# Side-chain replacements in a nanobody against a putative 3-methyladenine DNA glycosylase

The target is a bacterial protein annotated as a putative 3-methyladenine DNA glycosylase. The site spans strands and loops that expose aromatic side chains and a methionine, together with several arginines.

Target sequence: MAKPADGFVLGQEFFDRDTVTIARELLGKVLVREIDGTRLWGRLVEVEAYLGPDDLAAHSRGGRRTPRTEVMFGAPGHAYVYFTYGMHWCLNFVTREEGVPQAVLVRALEPGPGVGRCGGPGLVTRALSIDRALNGVRLQPPDLYVIDDGAPRQRVFVTPRIGVQGTGRWEKRHLRFCVDSPYLSRRLKKA

Starting nanobody sequence: QVQLQESGGGLVMTGGSLRLSCAVSGRTSSIIFIAWFRQAPGKEREFVSGMVWKDGKTYSADSVKDRFTISRDKTKNTVYLQMNSLKPEDTAVYYCAAIPEGRNANVEDADDYDYWGQGTQVTVSS

Folding the sequences together gives this model.
């Protein structure tokens, strides 16, 4: 079994930037989860940006600040983990400076050795054993973090987000970022 | 519009059981997820148990998952919460709530629910 990719950890400063820029740059980076001394990892191939408070698809829409969304208003480089009616956990990376409630949703990974299917947000969290216990944690070793291992950048494709119906013009905004990969949750349309 | 009406609350001894009902009316085909919340005095509303409307899959809070069961009678459009092995800390007003559109909804966040019942009091005595 190959060990997790070596590289440098993306610190809080990486996440304290424009959310769309972060989403594009996250593609090809490595998400690492350590559980009881075992490192599970996968390469980010699909993410979505959520641009609250204006984004009607975001949990922070309209500036909604509840005990559950509080983490989105906090410091960048923290996980926001929640359970959805799709019956799975979703992992988000909080972005932008404190007070600006934006985030990047992890939708799919290319799985590392020994890691199960990661072609959907619930599959990612199942494969990496991510649940409420990680909500609000800082993205840093050892538990949950992102590595830049120097892999060559791939072409980024941008599409509307998946599952955001009923959000007016936000439904059509191109805020799903992915690379051409067989591991996507939804294949790219042939143009 | 969706209307929700709870019933079945009351006083019960520690270790006892109670079944709450939520009658659902109106545009029931627009419901995606339905859940029970509870609120003890001075506390925020707390997610208890919920169900995907169409396929009946359920999700319950860890504090109740071994004791409470959500179910639905499709013929009556009624959702139930069976509460067993009740404890004094289960004392609260219990609410039925529904999400008619829940894109990116956190099912544990009361603010993601559009429709609410009036609540029914459950009191568990020692």
């Amino acid at each position: 079994m190959a060990k997790p990719a070596d590289g440098f950890v993306l610190g809080q400063e990486f996440f304290d930037r424009d959310t769309v820029t972060i989403a594009r740059e996250l593609l090809g980076k490595v998400l690492v989860r350590e559980i009881d001394g075992t490192r599970l990892w996968g390469r980010l191939v699909e993410v979505e940006a959520y641009l609250g408070p204006d984004d009607l698809a975001a949990h922070s829409r309209g500036g909604r600040r509840t005990p559950r969304t509080e983490v989105m208003f906090g410091a960048p480089g923290h996980a926001y983990v929640y359970f959805t009616y799709g019956m799975h956990w979703c992992l988000n990376f909080v972005t932008r400076e404190e007070g600006v409630p934006q985030a990047v949703l992890v939708r799919a990974l290319e799985p590392g050795p020994g890691v199960g299917r990661c072609g959907g947000p619930g599959l990612v969290t199942r494969a990496l054993s991510i649940d409420r216990a990680l909500n609000g944690v800082r993205l840093q070793p050892p538990d949950l973090y992102v590595i830049d291992d120097g892999a060559p950048r791939q072409r980024v494709f941008v599409t509307p987000r998946i599952g955001v119906q009923g959000t007016g013009r936000w439904e059509k905004r191109h805020l799903r970022f992915c690379v051409d990969s067989p591991y996507l949750s939804r294949r790219l349309k042939k143009a | 519009q969706v209307q929700l009406q709870e019933s079945g609350g009351g006083l019960v001894m520690t270790g006892g059981s109670l079944r709450l009902s939520c009658a659902v009316s109106g545009r029931t085909s627009s419901i995606i997820f339905i859940a029970w919340f509870r609120q003890a005095p001075g506390k925020e509303r707390e997610f208890v148990s919920g169900m995907v409307w169409k396929d009946g899959k359920t999700y319950s809070a860890d504090s109740v998952k071994d004791r409470f069961t959500i179910s639905r009678d499709k013929t009556k459009n009624t959702v139930y919460l069976q509460m067993n092995s009740l404890k004094p800390e289960d004392t609260a007003v219990y609410y039925c709530a529904a999400i008619p559109e829940g894109r990116n909804a956190n099912v544990e966040d009361a603010d993601d629910y559009d429709y609410w019942g009036q609540g029914t009091q459950v009191t568990v005595s020692s």

All structures and binding outcomes here are computed by a model, and none comes from an assay. Residues are numbered sequentially along each chain, not by an antibody scheme.

At the start, binder I32 and F33 in CDR1 rest against target Y85, while CDR2 covers target F83 and M87. CDR3 runs along target Y82 to Y85, and its acidic residues meet target R61, R64, R68 and R132. Each variant is compared with the parent sequence, the best design up to that point.

## E101Y/R103F/V107L/D109S

The CDR3 variant E101Y/R103F/V107L/D109S is far less likely to bind, by the model, and cannot be placed reliably. In the parent sequence, binder V107 pairs its backbone with target F83 and lies against F83 to Y85, while binder D109 hydrogen-bonds to target T66. Binder R103 bonds through its backbone to target Y85, and E101 grazes target G166. No single replacement can be blamed, and none is kept.

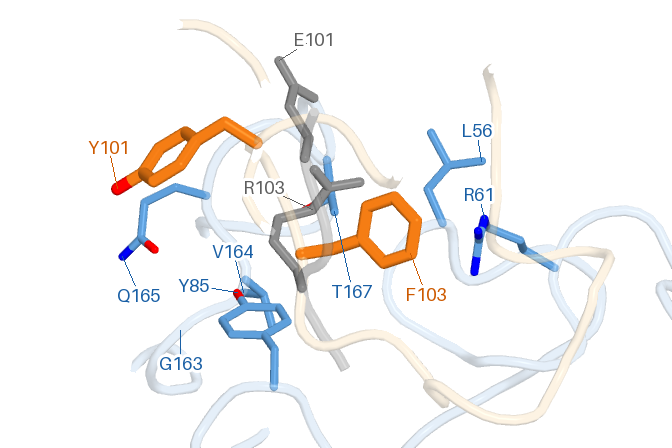
R103F and E101Y, with old side chains gray and new ones orange, near target residues in blue, including R61, Y85 and Q165. Each close-up shows one of several predicted models, with close polar atoms joined by dashes; the text follows the consensus of the predictions, so the two can differ.

## F33M/D109Y

F33M/D109Y greatly reduces predicted binding and is discarded. It removes a CDR1 ring from target Y85 and a CDR3 carboxylate from target T66 and R68. Tyrosine may suit that basic patch poorly, but there is no dependable pose, and the two effects cannot be separated.

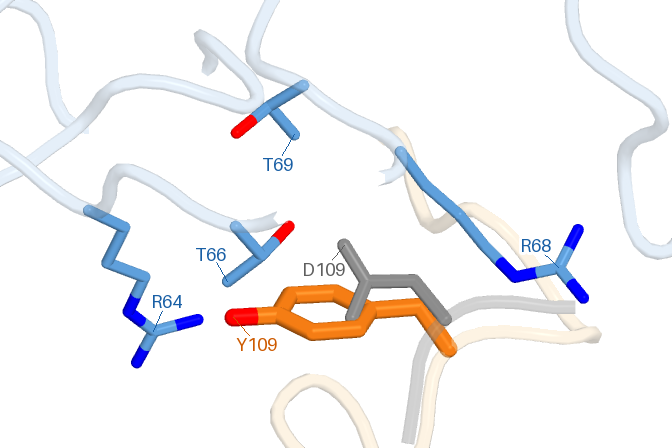
D109Y beside target R64, T66, R68 and T69.

## K57R/G102P

Predicted affinity is higher with K57R/G102P, which becomes the parent sequence. In CDR2, arginine lies against target M87 as lysine did. In CDR3, proline gives up glycine's backbone hydrogen bond to target Y85 and only brushes Y85 and Q165, while binder Y59 loses touch with target M87. These contacts do not explain the gain, although proline may stiffen the loop.

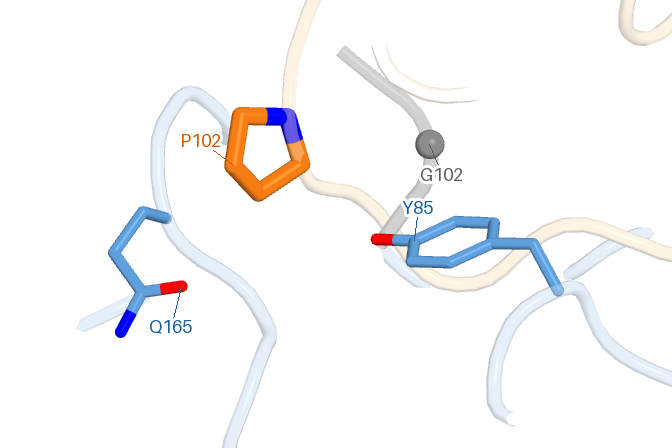
G102P near target Y85 and Q165, with the old binder laid onto the new pose.

## E108L

E108L, in CDR3, is predicted to weaken binding. Glutamate forms a salt bridge with target R132, whereas leucine leans on target F83 and W89. The hydrophobic contact apparently fails to repay the lost charge pair, and glutamate stays.

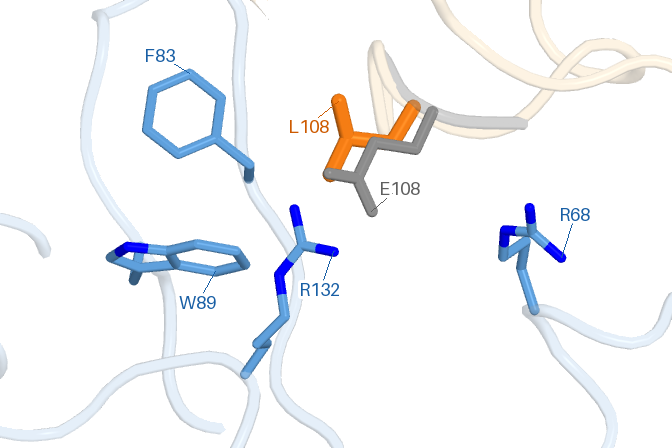
E108L among target R68, F83, W89 and R132.

## F33L

Predicted binding is essentially unchanged by F33L. Leucine still meets target Y85, suggesting that this CDR1 contact does not require a ring. Binder R57 gains a hydrogen bond to the target G86 backbone and binder Y59 regains target M87, but binder A105 loses its backbone bond to target T84. The parent sequence keeps F33.

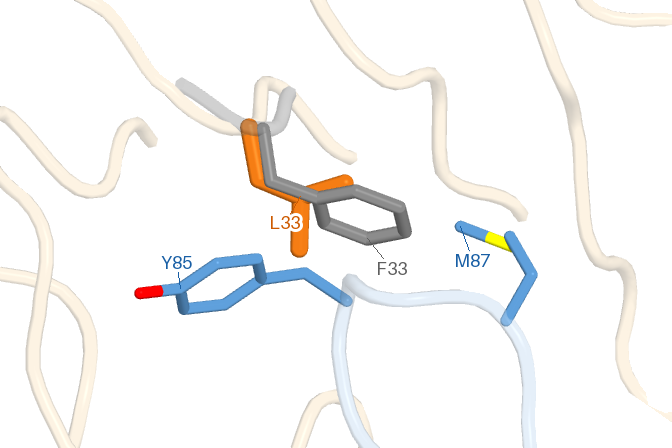
F33L beside target Y85 and M87.

## N104S

N104S leaves predicted affinity about where it was and is not adopted. Like asparagine, serine at this CDR3 position hydrogen-bonds to target Y82 and, through its backbone, to target H59. Further bonds to H59, from the serine and the binder A105 backbone, bring no evident benefit.

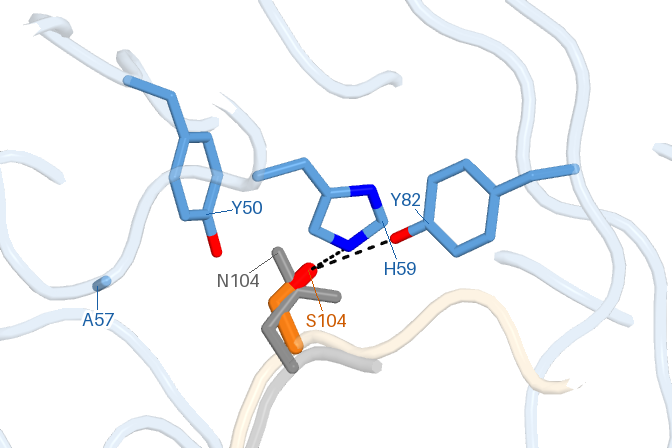
N104S with target Y50, A57, H59 and Y82.

## Y59D

With Y59D, the nanobody is predicted to bind far more weakly, so tyrosine stays. This CDR2 residue rests on target F83 and hydrogen-bonds to target R132. Aspartate might in principle pair with that arginine, yet no reliable complex emerges, which suggests that the ring's packing matters more.

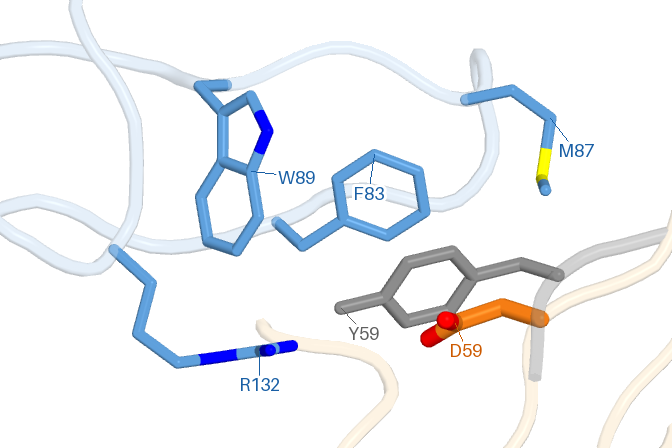
Y59D near target F83, M87, W89 and R132.

## R57M/Y59W/N106F/V107T

R57M/Y59W/N106F/V107T sharply lowers predicted affinity and is dropped. It alters the CDR2 residues facing target M87, F83 and R132, along with the CDR3 residues lying on target Y82 to Y85. Added bulk at binder position 106 or polarity at 107 could disturb that fit, but the pose is uncertain and the cause unresolved.

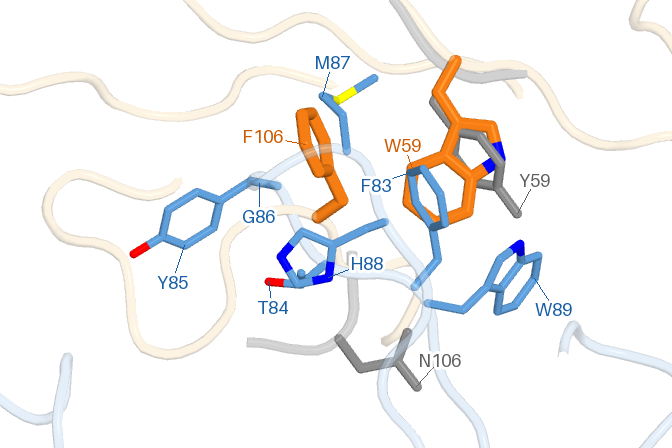
N106F and Y59W near target F83 to W89, with the variant laid onto the earlier design's pose.

## D111Y

D111Y is predicted to strengthen binding and is carried forward. Both residues contact target T66 from CDR3, and tyrosine lacks aspartate's backbone hydrogen bond to target R64 in this pose. A ring may cover the target loop better, though the contacts offer no clear explanation.

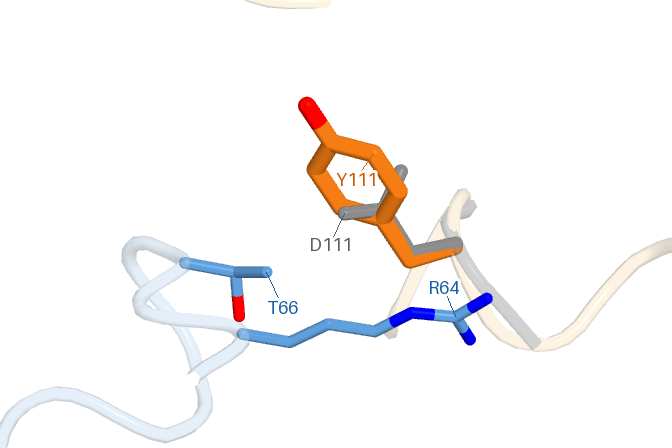
D111Y beside target R64 and T66.

## N106G/E108W

By the model, N106G/E108W is much less likely to bind, and the parent sequence stands. Glycine removes the CDR3 side chain resting on target Y82, while tryptophan cannot form the salt bridge to target R132. Either loss could account for the absence of a well-defined complex.

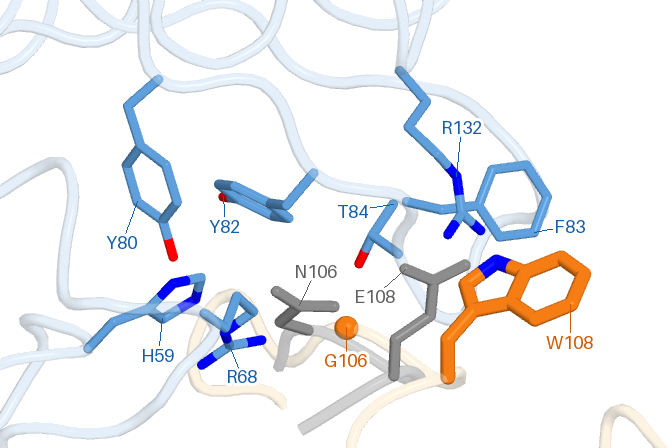
N106G and E108W near target Y82, F83 and R132.

## R57K/E101L

Predicted binding is reduced by R57K/E101L, and neither replacement is kept. Lysine preserves the CDR2 contact with target M87, and CDR3 position 101 merely shifts its glancing contact from target Y85 to G166. The cost may be indirect: binder D62 loses a salt bridge to target R132, and binder N104 loses hydrogen bonds to target H59 and the target A57 backbone.

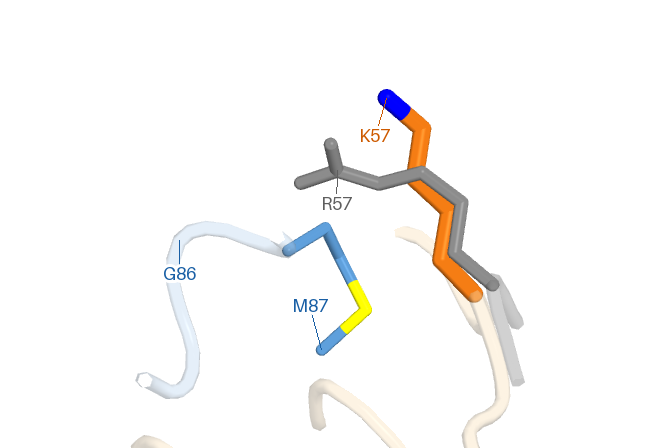
R57K beside target G86 and M87.

## S29D/P100V/A105Q/A110P

S29D/P100V/A105Q/A110P is predicted to bind far more tightly and becomes the parent sequence. Binder positions 29 in CDR1 and 100 in CDR3 make no lasting target contact before or after. Binder Q105 keeps alanine's contact with target Y85 and adds a backbone hydrogen bond to target T84, while binder P110 newly skims target R68.

Elsewhere, binder P102 settles against target Q165 and pairs backbones with it, and binder Y59 regains target M87. Binder D62 loses its bridge to target R132, and binder N104 its bonds to target A57 and H59, so those losses alone are unlikely to explain the previous variant. A better-seated CDR3 is a plausible reading, but no single replacement can take the credit.

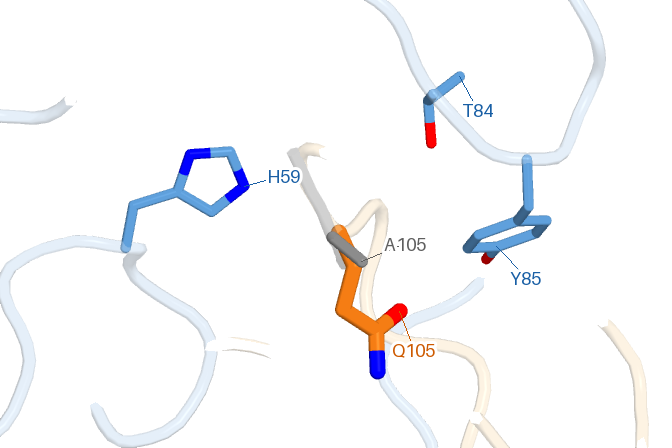
A105Q with target H59, T84 and Y85.

## Y59W

On its own, Y59W has little effect on predicted affinity and is not retained. Tryptophan keeps the CDR2 contacts with target F83 and M87 and reaches target W89, but loses the hydrogen bond to target R132. Taken with Y59D, this suggests that aromatic surface is the main requirement.

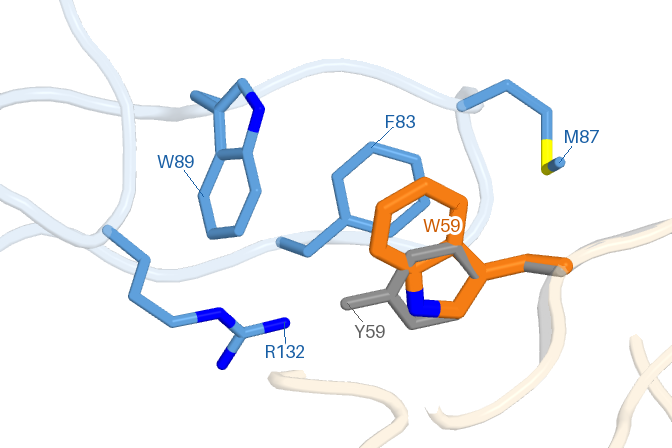
Y59W among target F83, M87, W89 and R132.

## E101L

E101L alone leaves predicted binding about the same, and glutamate stays. Either side chain only grazes target Q165 and G166 from CDR3. This points toward R57K as the costly half of R57K/E101L, although the parent sequence has since changed.

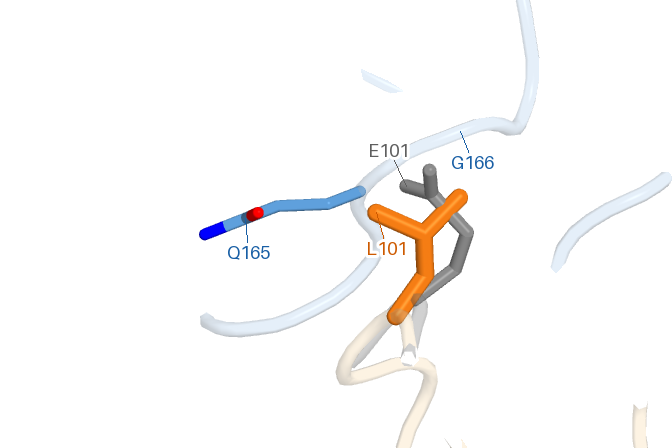
E101L beside target Q165 and G166.

## N104D

Predicted affinity is far lower with N104D, which is rejected. In the parent sequence, this CDR3 asparagine hydrogen-bonds to target Y50 and the I162 backbone, while its own backbone engages target H59, Y82, Y85 and G163. Aspartate keeps the H59 bond but otherwise turns to target Y82 and T84.

Binder P102 and R103 also lose their backbone pairing with target Q165 and G163, and binder D109 its salt bridge to target R68, though binder D112 gains one to target R64. Asparagine and the earlier tolerated serine are both neutral hydrogen-bond donors, so a charged side chain that only accepts bonds probably fits badly here.

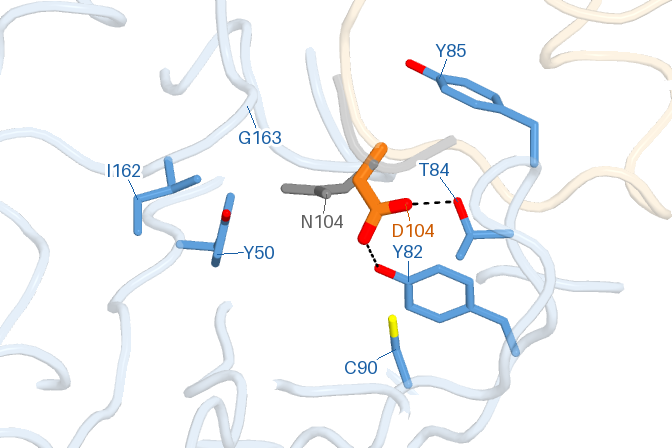
N104D among target Y50, Y82, T84, I162 and G163.

## I32W/R57L

I32W/R57L is predicted to bind more weakly and is set aside. Tryptophan in CDR1 still meets target Y85, and leucine in CDR2 still meets target M87. However, binder P102 no longer rests on target Q165, and binder R103 and N104 lose their backbone bonds to target G163. Either replacement might shift how CDR3 sits.

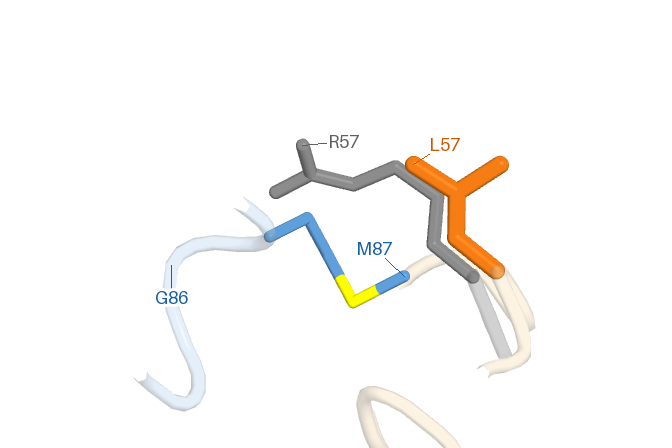
R57L beside target G86 and M87.

## E108K/D109G

E108K/D109G severely reduces predicted binding and is not kept. Lysine puts a positive charge where CDR3 paired with target R132, and glycine removes the hydrogen bond to target T66 and the salt bridge to target R68. The model finds no convincing pose, plausibly because charge complementarity is lost.

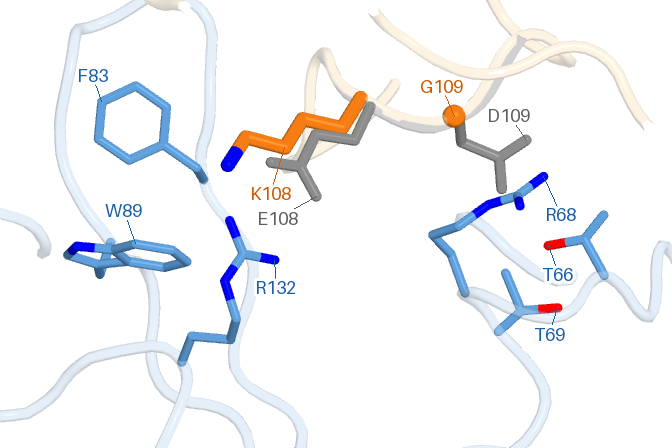
D109G and E108K near target T66, R68 and R132, with the variant laid onto the earlier design's pose.

## S29D/K57R/P100V/G102P/A105Q/A110P/D111Y

The best design combines K57R/G102P, D111Y and S29D/P100V/A105Q/A110P. Its predicted affinity is far higher than that of the starting nanobody, and its interface is modelled with confidence.

Final sequence: QVQLQESGGGLVMTGGSLRLSCAVSGRTDSIIFIAWFRQAPGKEREFVSGMVWKDGRTYSADSVKDRFTISRDKTKNTVYLQMNSLKPEDTAVYYCAAIVEPRNQNVEDPYDYDYWGQGTQVTVSS

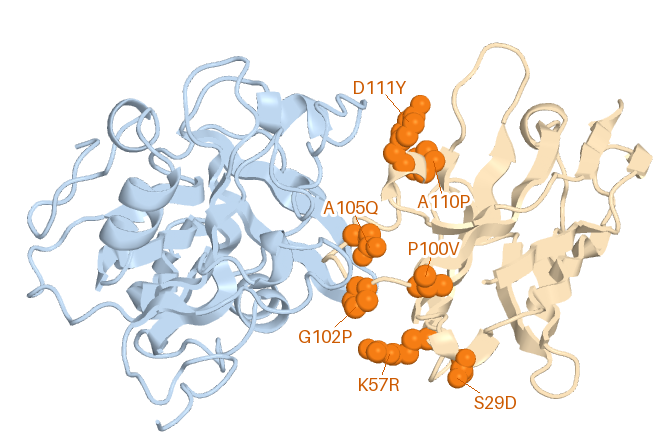
The final complex, with the target pale blue, the binder pale orange and side chains that differ from the start as orange spheres.

The predictions favor a CDR3 whose backbone pairs with the target: binder positions 102 to 104 with target G163 and Q165, and binder V107 with target F83. Binder position 104 is best neutral and polar, and 59 aromatic. Acids at binder 108 and 109 suit target R132 and R68, although only 108 is tested alone, and tyrosine is preferred to aspartate at 111. Binder R57, P102 and Q105 are supported only as members of their groups, while positions 33 and 101 tolerate leucine.

The predictions argue against aspartate at binder position 59 or 104, and against trading the charge at 108 for hydrophobic contact. Binder N106, V107 and D109 are safest left in place, since every variant that alters them, always alongside other replacements, loses a reliable predicted pose.